Student: The target is chorismate mutase from Acidobacteriota.

Target sequence: MSLADWRRRIDEIDRKLVELLNERSKCALEIGKLKQQANLPLYQPDREREVLENAEHNNGGPLTDAAIRRLFERIIDEARSAERIAMHKDSDGKADAKGGSSDS

Starting minibinder: QLTLEEAGTPEERAELKKELWNYHLAADEAITLGLQIVRRARDRGEPLSKKDKKKLRKLVKEIEENTEESEEIFPEGNYEALREAAAEFRALAQ

The predicted pose of the binder on its target:
Amino acid sequence: MSLADWRRRIDEIDRKLVELLNERSKCALEIGKLKQQANLPLYQPDREREVLENAEHNNGGPLTDAAIRRLFERIIDEARSAERIAMHKDSDGKADAKGGSSDS
Amino acid sequence: QLTLEEAGTPEERAELKKELWNYHLAADEAITLGLQIVRRARDRGEPLSKKDKKKLRKLVKEIEENTEESEEIFPEGNYEALREAAAEFRALAQ
Repeated sequence: MSLADWRRRIDEIDRKLVELLNERSKCALEIGKLKQQANLPLYQPDREREVLENAEHNNGGPLTDAAIRRLFERIIDEARSAERIAMHKDSDGKADAKGGSSDS
Repeated sequence: QLTLEEAGTPEERAELKKELWNYHLAADEAITLGLQIVRRARDRGEPLSKKDKKKLRKLVKEIEENTEESEEIFPEGNYEALREAAAEFRALAQ
């Protein structure tokens, strides 16, 4: 395979990664709505630990477990930020409008 | 401060739920920022800088204040995770 062939394969993989990350975020947003209805905090450290542990368990390389953990920590943080933005302290202010992000 | 249980009308209850949620959002943002500070130092293999410790202490105050406000509206809630996060950040900022 040429350099160009490998780059095309990476580009296709990256498209799938973006799609999967946004599907994950959509699930996290729905879970956040349930937390809001139940008056639960967004931060759930036991669940976050479980997600990180599962990601490391599923890791077959060549990325290290530490690299996978760092990537998932960032995925979780960005999902929580997106939920916060979508569900931000709004409601009344019209002046605010941004919700937060949450992961499950 | 009225609690959710004390709300006299559906409109009052809805307003209290919005306030409660906004306090949860603020606490969550502070926790996220604190985790970023701590994890960056971990990944560099370095102790927290003086600037990072100062930022972390400010975030602890934000977490604690928003947790207290949440508890005033909804005393029946579980605030253990929020308080544990604040305590962990406080210890690291020593």

All structures and binding outcomes here are computed, not measured.

What does Leu82Gln + Ala86Leu + Phe89Tyr do in the binder's third helix?

Tutor: It is predicted to destabilize the complex. Leu82 rests against the target's Pro41 and Tyr43, whereas glutamine keeps only Pro41, although binder Leu35 now reaches Tyr43. Positions 86 and 89 make no lasting target contact before or after. Losing nonpolar packing at 82 may be the cost, but the three mutations cannot be judged separately.

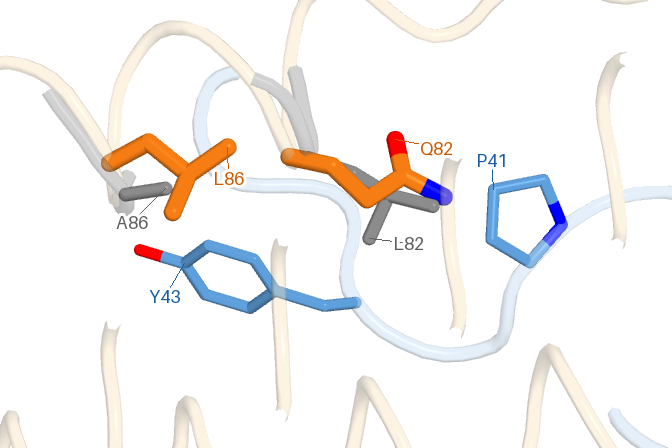
Leu82Gln and Ala86Leu near target Pro41 and Tyr43, with old side chains gray, new ones orange and target residues blue. The close-ups each come from a single predicted structure, whose polar contacts are dashed; the text counts only contacts that most of the models share.

Student: What about Val38Ile, in the first helix of the starting design?

Tutor: Predicted binding is essentially unchanged. Neither side chain settles against the target, so the extra carbon seems to have little to offer. Valine stays.

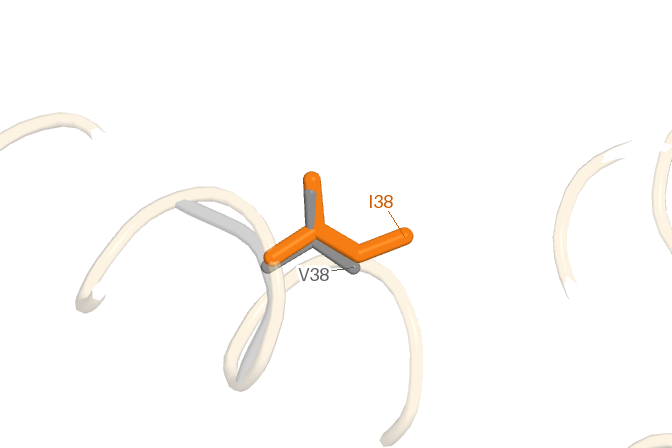
Val38Ile, with no target residue near enough to be drawn.

Student: And Ile31Leu, in the same helix?

Tutor: The predicted stability of the complex is about the same. Both isomers lie against target Tyr43, suggesting that its ring accepts either nonpolar shape here. Isoleucine is kept.

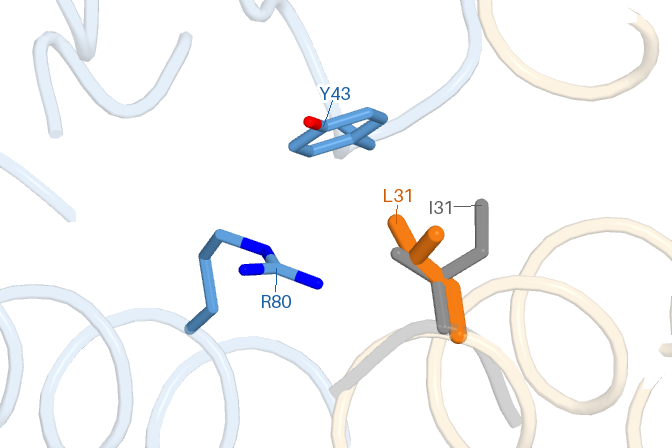
Ile31Leu beside target Tyr43 and Arg80.

Student: How does Asn22Gln + Pro47Arg + Phe74Met fare?

Tutor: It leaves predicted binding about level, so the starting design stands. In the first helix, Asn22 only grazes target His88, while the longer glutamine hydrogen-bonds to His88 and Ser91. In the binder's loops, position 47 stays out of the interface, and methionine takes over phenylalanine's packing against target Asn39. The contacts do not explain why the added bonds bring no net gain.

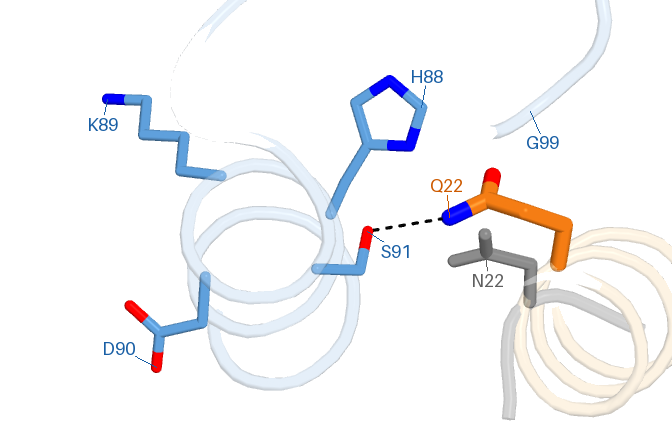
Asn22Gln with nearby target residues, including His88 and Ser91.

Student: What happens with Asn22Trp + Thr32Gln + Arg42Leu, all in the first helix?

Tutor: Predicted binding is weaker. Trp22 leans on target His88. Thr32 packs against target Asp77 and hydrogen-bonds to Arg80 and Arg84, whereas glutamine bonds to Ser81, Arg84 and the Asp77 backbone. Leucine at 42 gives up arginine's salt bridge to target Glu73. That lost charge pair is a plausible cause, though this candidate does not isolate it.

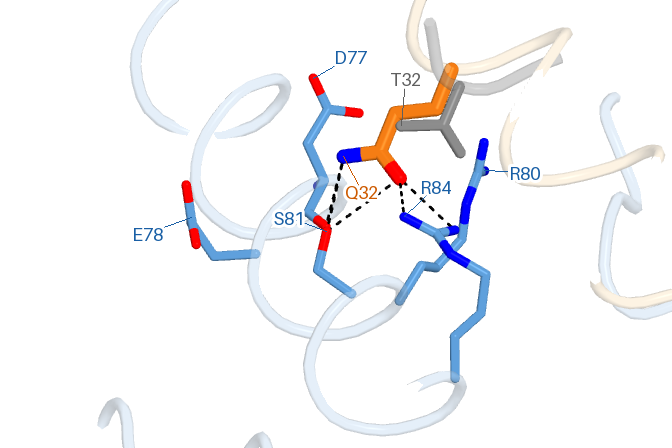
Thr32Gln among target Asp77, Arg80, Ser81 and Arg84.

Student: What does Ala85Ile do in the third helix?

Tutor: It is predicted to stabilize the complex, and is carried forward. Alanine scarcely reaches target Tyr43, while isoleucine packs against it, probably burying more of the ring. Contacts also shift at target Asp77, which gains a hydrogen bond from binder Gln36 but loses its packing with Thr32 and its salt bridge with Arg39.

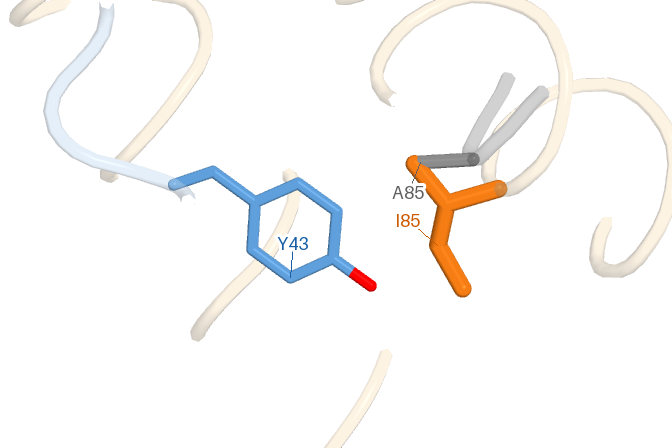
Ala85Ile next to target Tyr43.

Student: And Leu35Ile, in the first helix of that design?

Tutor: Predicted binding is weaker than for the best design so far. Leucine brushes target Arg80, and isoleucine makes only glancing contact with Tyr43, Asp77 and Arg80. Target Asp77 regains its bridge to binder Arg39 and loses the bond from Gln36. These exchanges give no clear explanation.

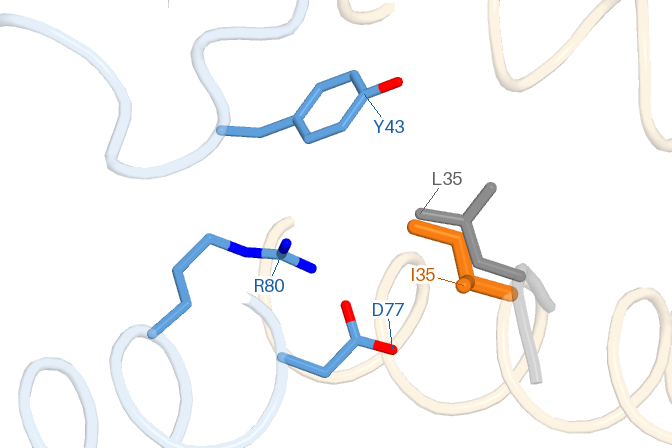
Leu35Ile with target Tyr43, Asp77 and Arg80.

Student: What comes of Glu15Lys + Glu19Lys + Asn78Pro?

Tutor: There is no appreciable change in predicted binding, and none of them is kept. The charge reversals fall at first-helix positions that do not engage the target. In a binder loop, proline nestles against target Leu40 and Pro41, where asparagine only skims Pro41, yet the combination gains nothing overall.

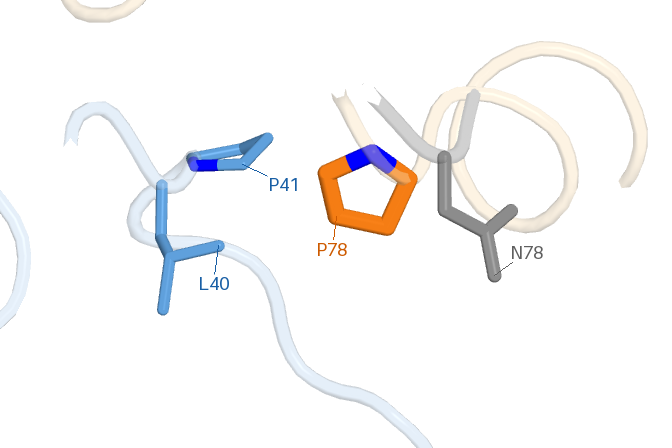
Asn78Pro beside target Leu40 and Pro41.

Student: How about Leu25Val, in the first helix?

Tutor: Predicted binding is stronger, so Val25 joins Ile85 in the best design so far. Leucine contacts the target's Arg84, Met87 and His88, while valine sits against Leu42 and Arg84. The smaller side chain may fit more snugly there, outweighing the loss of binder Gln36's hydrogen bond to target Asp77.

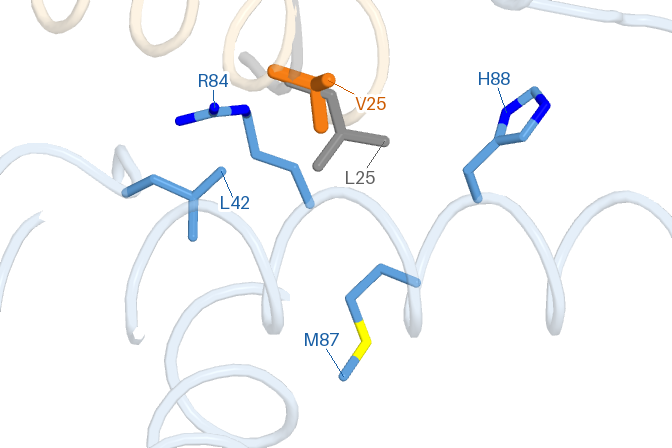
Leu25Val among target Leu42, Arg84, Met87 and His88.

Student: What is the effect of Arg42Ala?

Tutor: It is predicted to destabilize the complex greatly. Binder Arg42 forms a salt bridge with target Glu73, despite the like charge of target Arg69 nearby. With alanine, the binder cannot be placed reliably on the target, so its contacts are unknown. Removing the bridge is a likely reason.

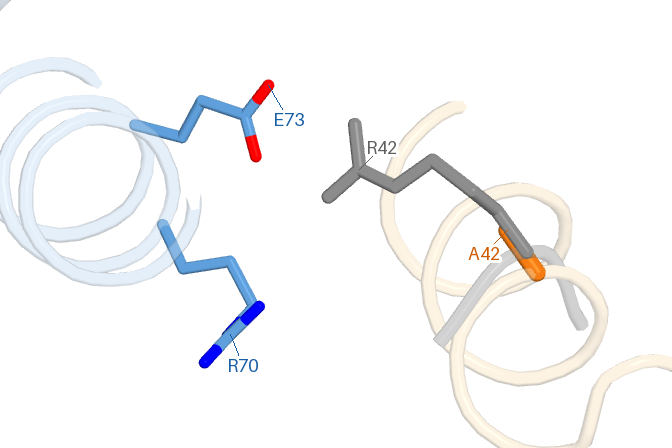
Arg42Ala laid onto the earlier design's pose, with target Arg70 and Glu73.

Student: And Phe74Asn, in a binder loop?

Tutor: This candidate has weaker predicted binding. Phenylalanine lies against target Asn39, which the small, polar asparagine hardly reaches. Methionine preserves that packing in the earlier neutral combination, so nonpolar bulk may matter more than the ring itself.

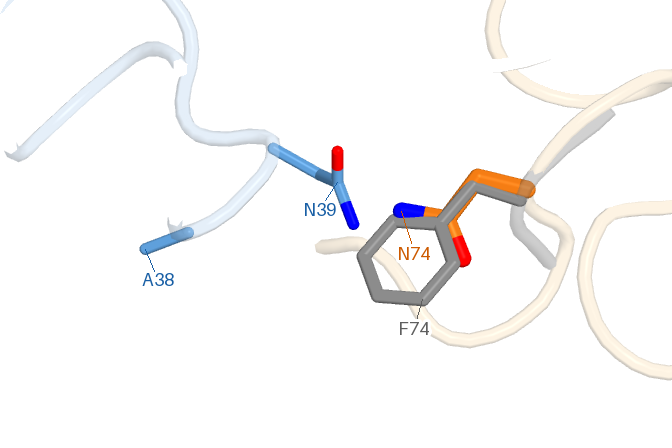
Phe74Asn near target Ala38 and Asn39.

Student: What does Arg42His do?

Tutor: Predicted binding is far weaker. Histidine is shorter than arginine and mostly uncharged, and it holds no contact with the target, so the bridge to Glu73 disappears. Along with alanine and the leucine-containing candidate, this suggests that the position needs both reach and positive charge.

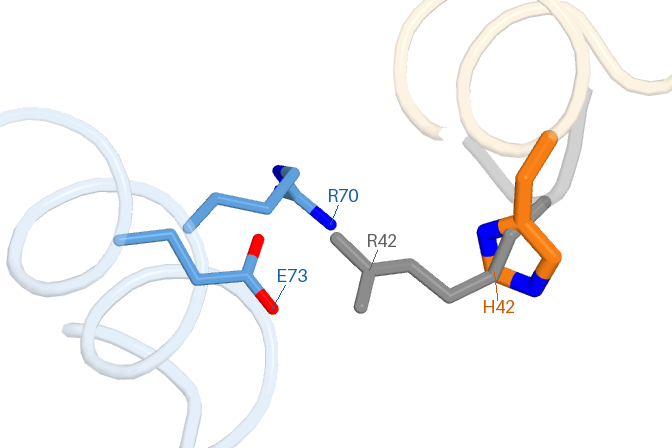
Arg42His with target Arg70 and Glu73.

Student: How does His24Phe + Leu35Lys + Leu92Gln compare?

Tutor: The combination is predicted to stabilize the complex, and all three mutations are carried forward. In the first helix, Phe24 covers target Leu40 and Pro41 as histidine does, but with a more hydrophobic ring. Lys35 replaces leucine's faint contacts with packing along target Tyr43 and a salt bridge to Glu48, a good use of a long chain with a charged tip. Position 92, in the third helix, remains outside the interface. The changes at 24 and 35 could each help, but their shares are unknown.

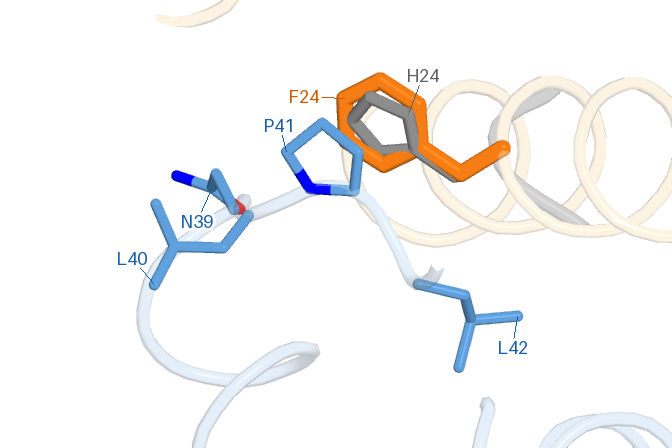
His24Phe beside target Asn39, Leu40, Pro41 and Leu42.

Student: What about Asp43Gly, in the binder's first helix?

Tutor: It weakens predicted binding. Aspartate only grazes target Arg70, and glycine has no lasting contact. However, neighbouring binder Arg42 loses its bridge to target Glu73, and binder Leu82 leaves target Pro41. Glycine may loosen the helix and so disturb other residues' contacts.

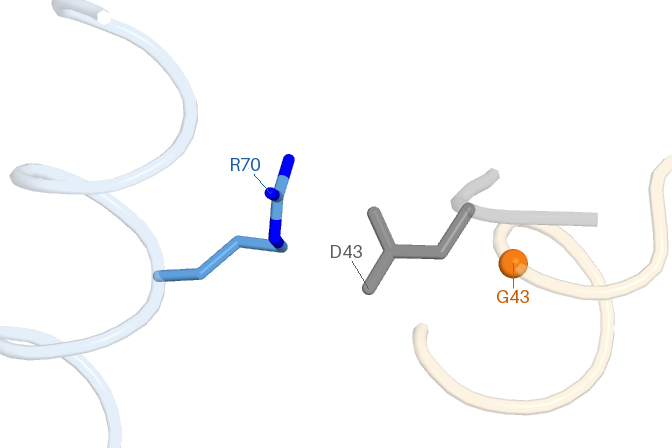
Asp43Gly near target Arg70.

Student: And Asp28Glu, in the same helix?

Tutor: The complex is predicted to be less stable. Both acids form salt bridges with target Arg80 and Arg84, but glutamate's packing shifts from Arg84 to Tyr43. Meanwhile, binder Val25, Thr32 and Lys35 lose contacts with target Leu42, Arg84 and Tyr43, respectively. The extra methylene probably crowds a closely fitted site.

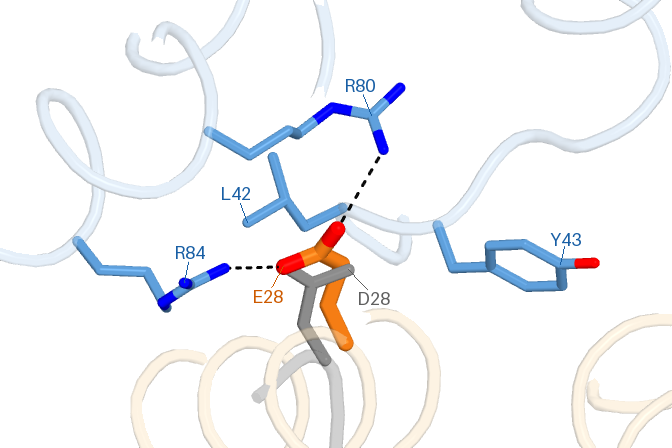
Asp28Glu among target Leu42, Tyr43, Arg80 and Arg84.

Student: What happens with Arg39Tyr, further along that helix?

Tutor: Binding is predicted to be weaker. Both side chains rest against target Glu73, but only arginine forms salt bridges with Glu73 and Asp77. A neutral ring apparently cannot replace a positive charge at this acidic patch.

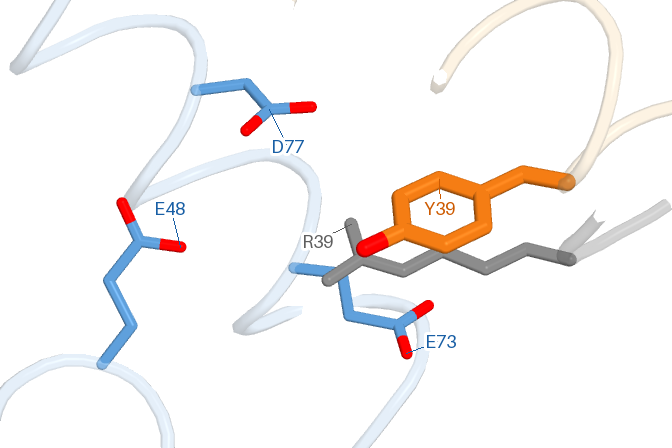
Arg39Tyr with target Glu48, Glu73 and Asp77.

Student: What does Phe24Ala do?

Tutor: It is predicted to destabilize the complex severely. Alanine gives up the packing against target Leu40 and Pro41 and merely brushes Leu42. Binder Lys17 also loses its hydrogen bonds to target Asn39 and the Gln37 backbone, and binder Leu20 comes away from Asn39. The ring seems to anchor this whole stretch against the target's loop.

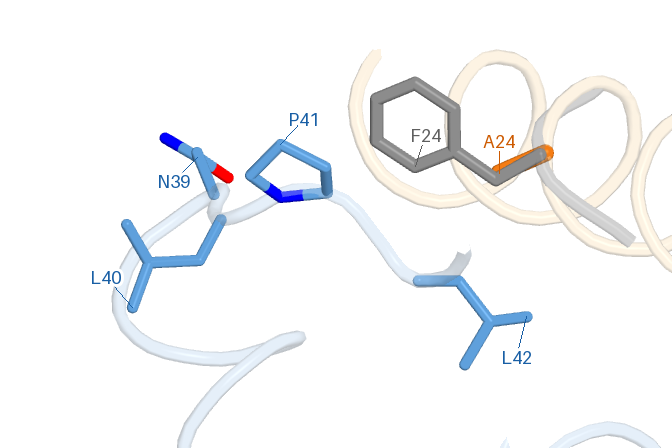
Phe24Ala beside target Asn39, Leu40, Pro41 and Leu42.

Student: Which design is best overall?

Tutor: It carries His24Phe + Leu25Val + Leu35Lys + Ala85Ile + Leu92Gln. Its predicted binding is far stronger than the starting design's, and its interface is modelled with confidence.

Final sequence: QLTLEEAGTPEERAELKKELWNYFVAADEAITLGKQIVRRARDRGEPLSKKDKKKLRKLVKEIEENTEESEEIFPEGNYEALREIAAEFRAQAQ

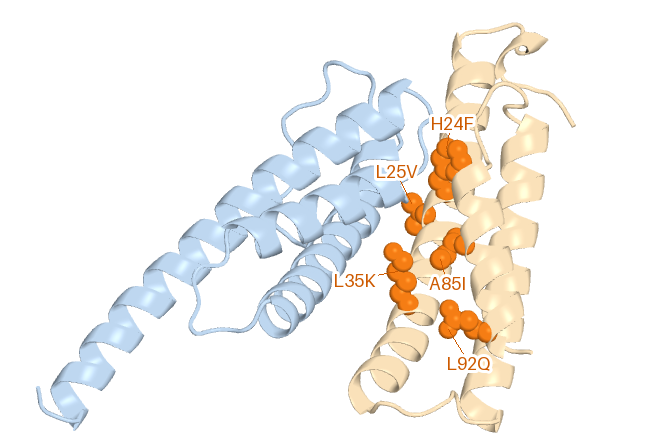
The whole final complex, with the target pale blue, the binder pale orange and the side chains that differ from the start as orange spheres.

Student: So what does this target want from a binder?

Tutor: The predictions favor nonpolar cover for the target loop from Asn39 to Tyr43. On the binder, that means a ring at 24, a compact valine at 25, bulk at 74, and aliphatic side chains at 31, 82 and 85 around target Tyr43. Binder Lys17, Leu20 and Trp21 also hold this region in the model, though no mutation tests them.

They also favor matched charges of suitable length along the binder's first helix. Aspartate at 28 meets target Arg80 and Arg84, arginine at 39 meets Glu73 and Asp77, and arginine at 42 meets Glu73. Lysine at 35 pairs with target Glu48, although its support comes only from a combined candidate.

The changes to avoid most are removing the ring at binder position 24 and replacing Arg42 with a shorter, neutral residue. The predictions also disfavor tyrosine at 39, glutamate at 28, asparagine at 74, isoleucine at 35 and glycine at 43.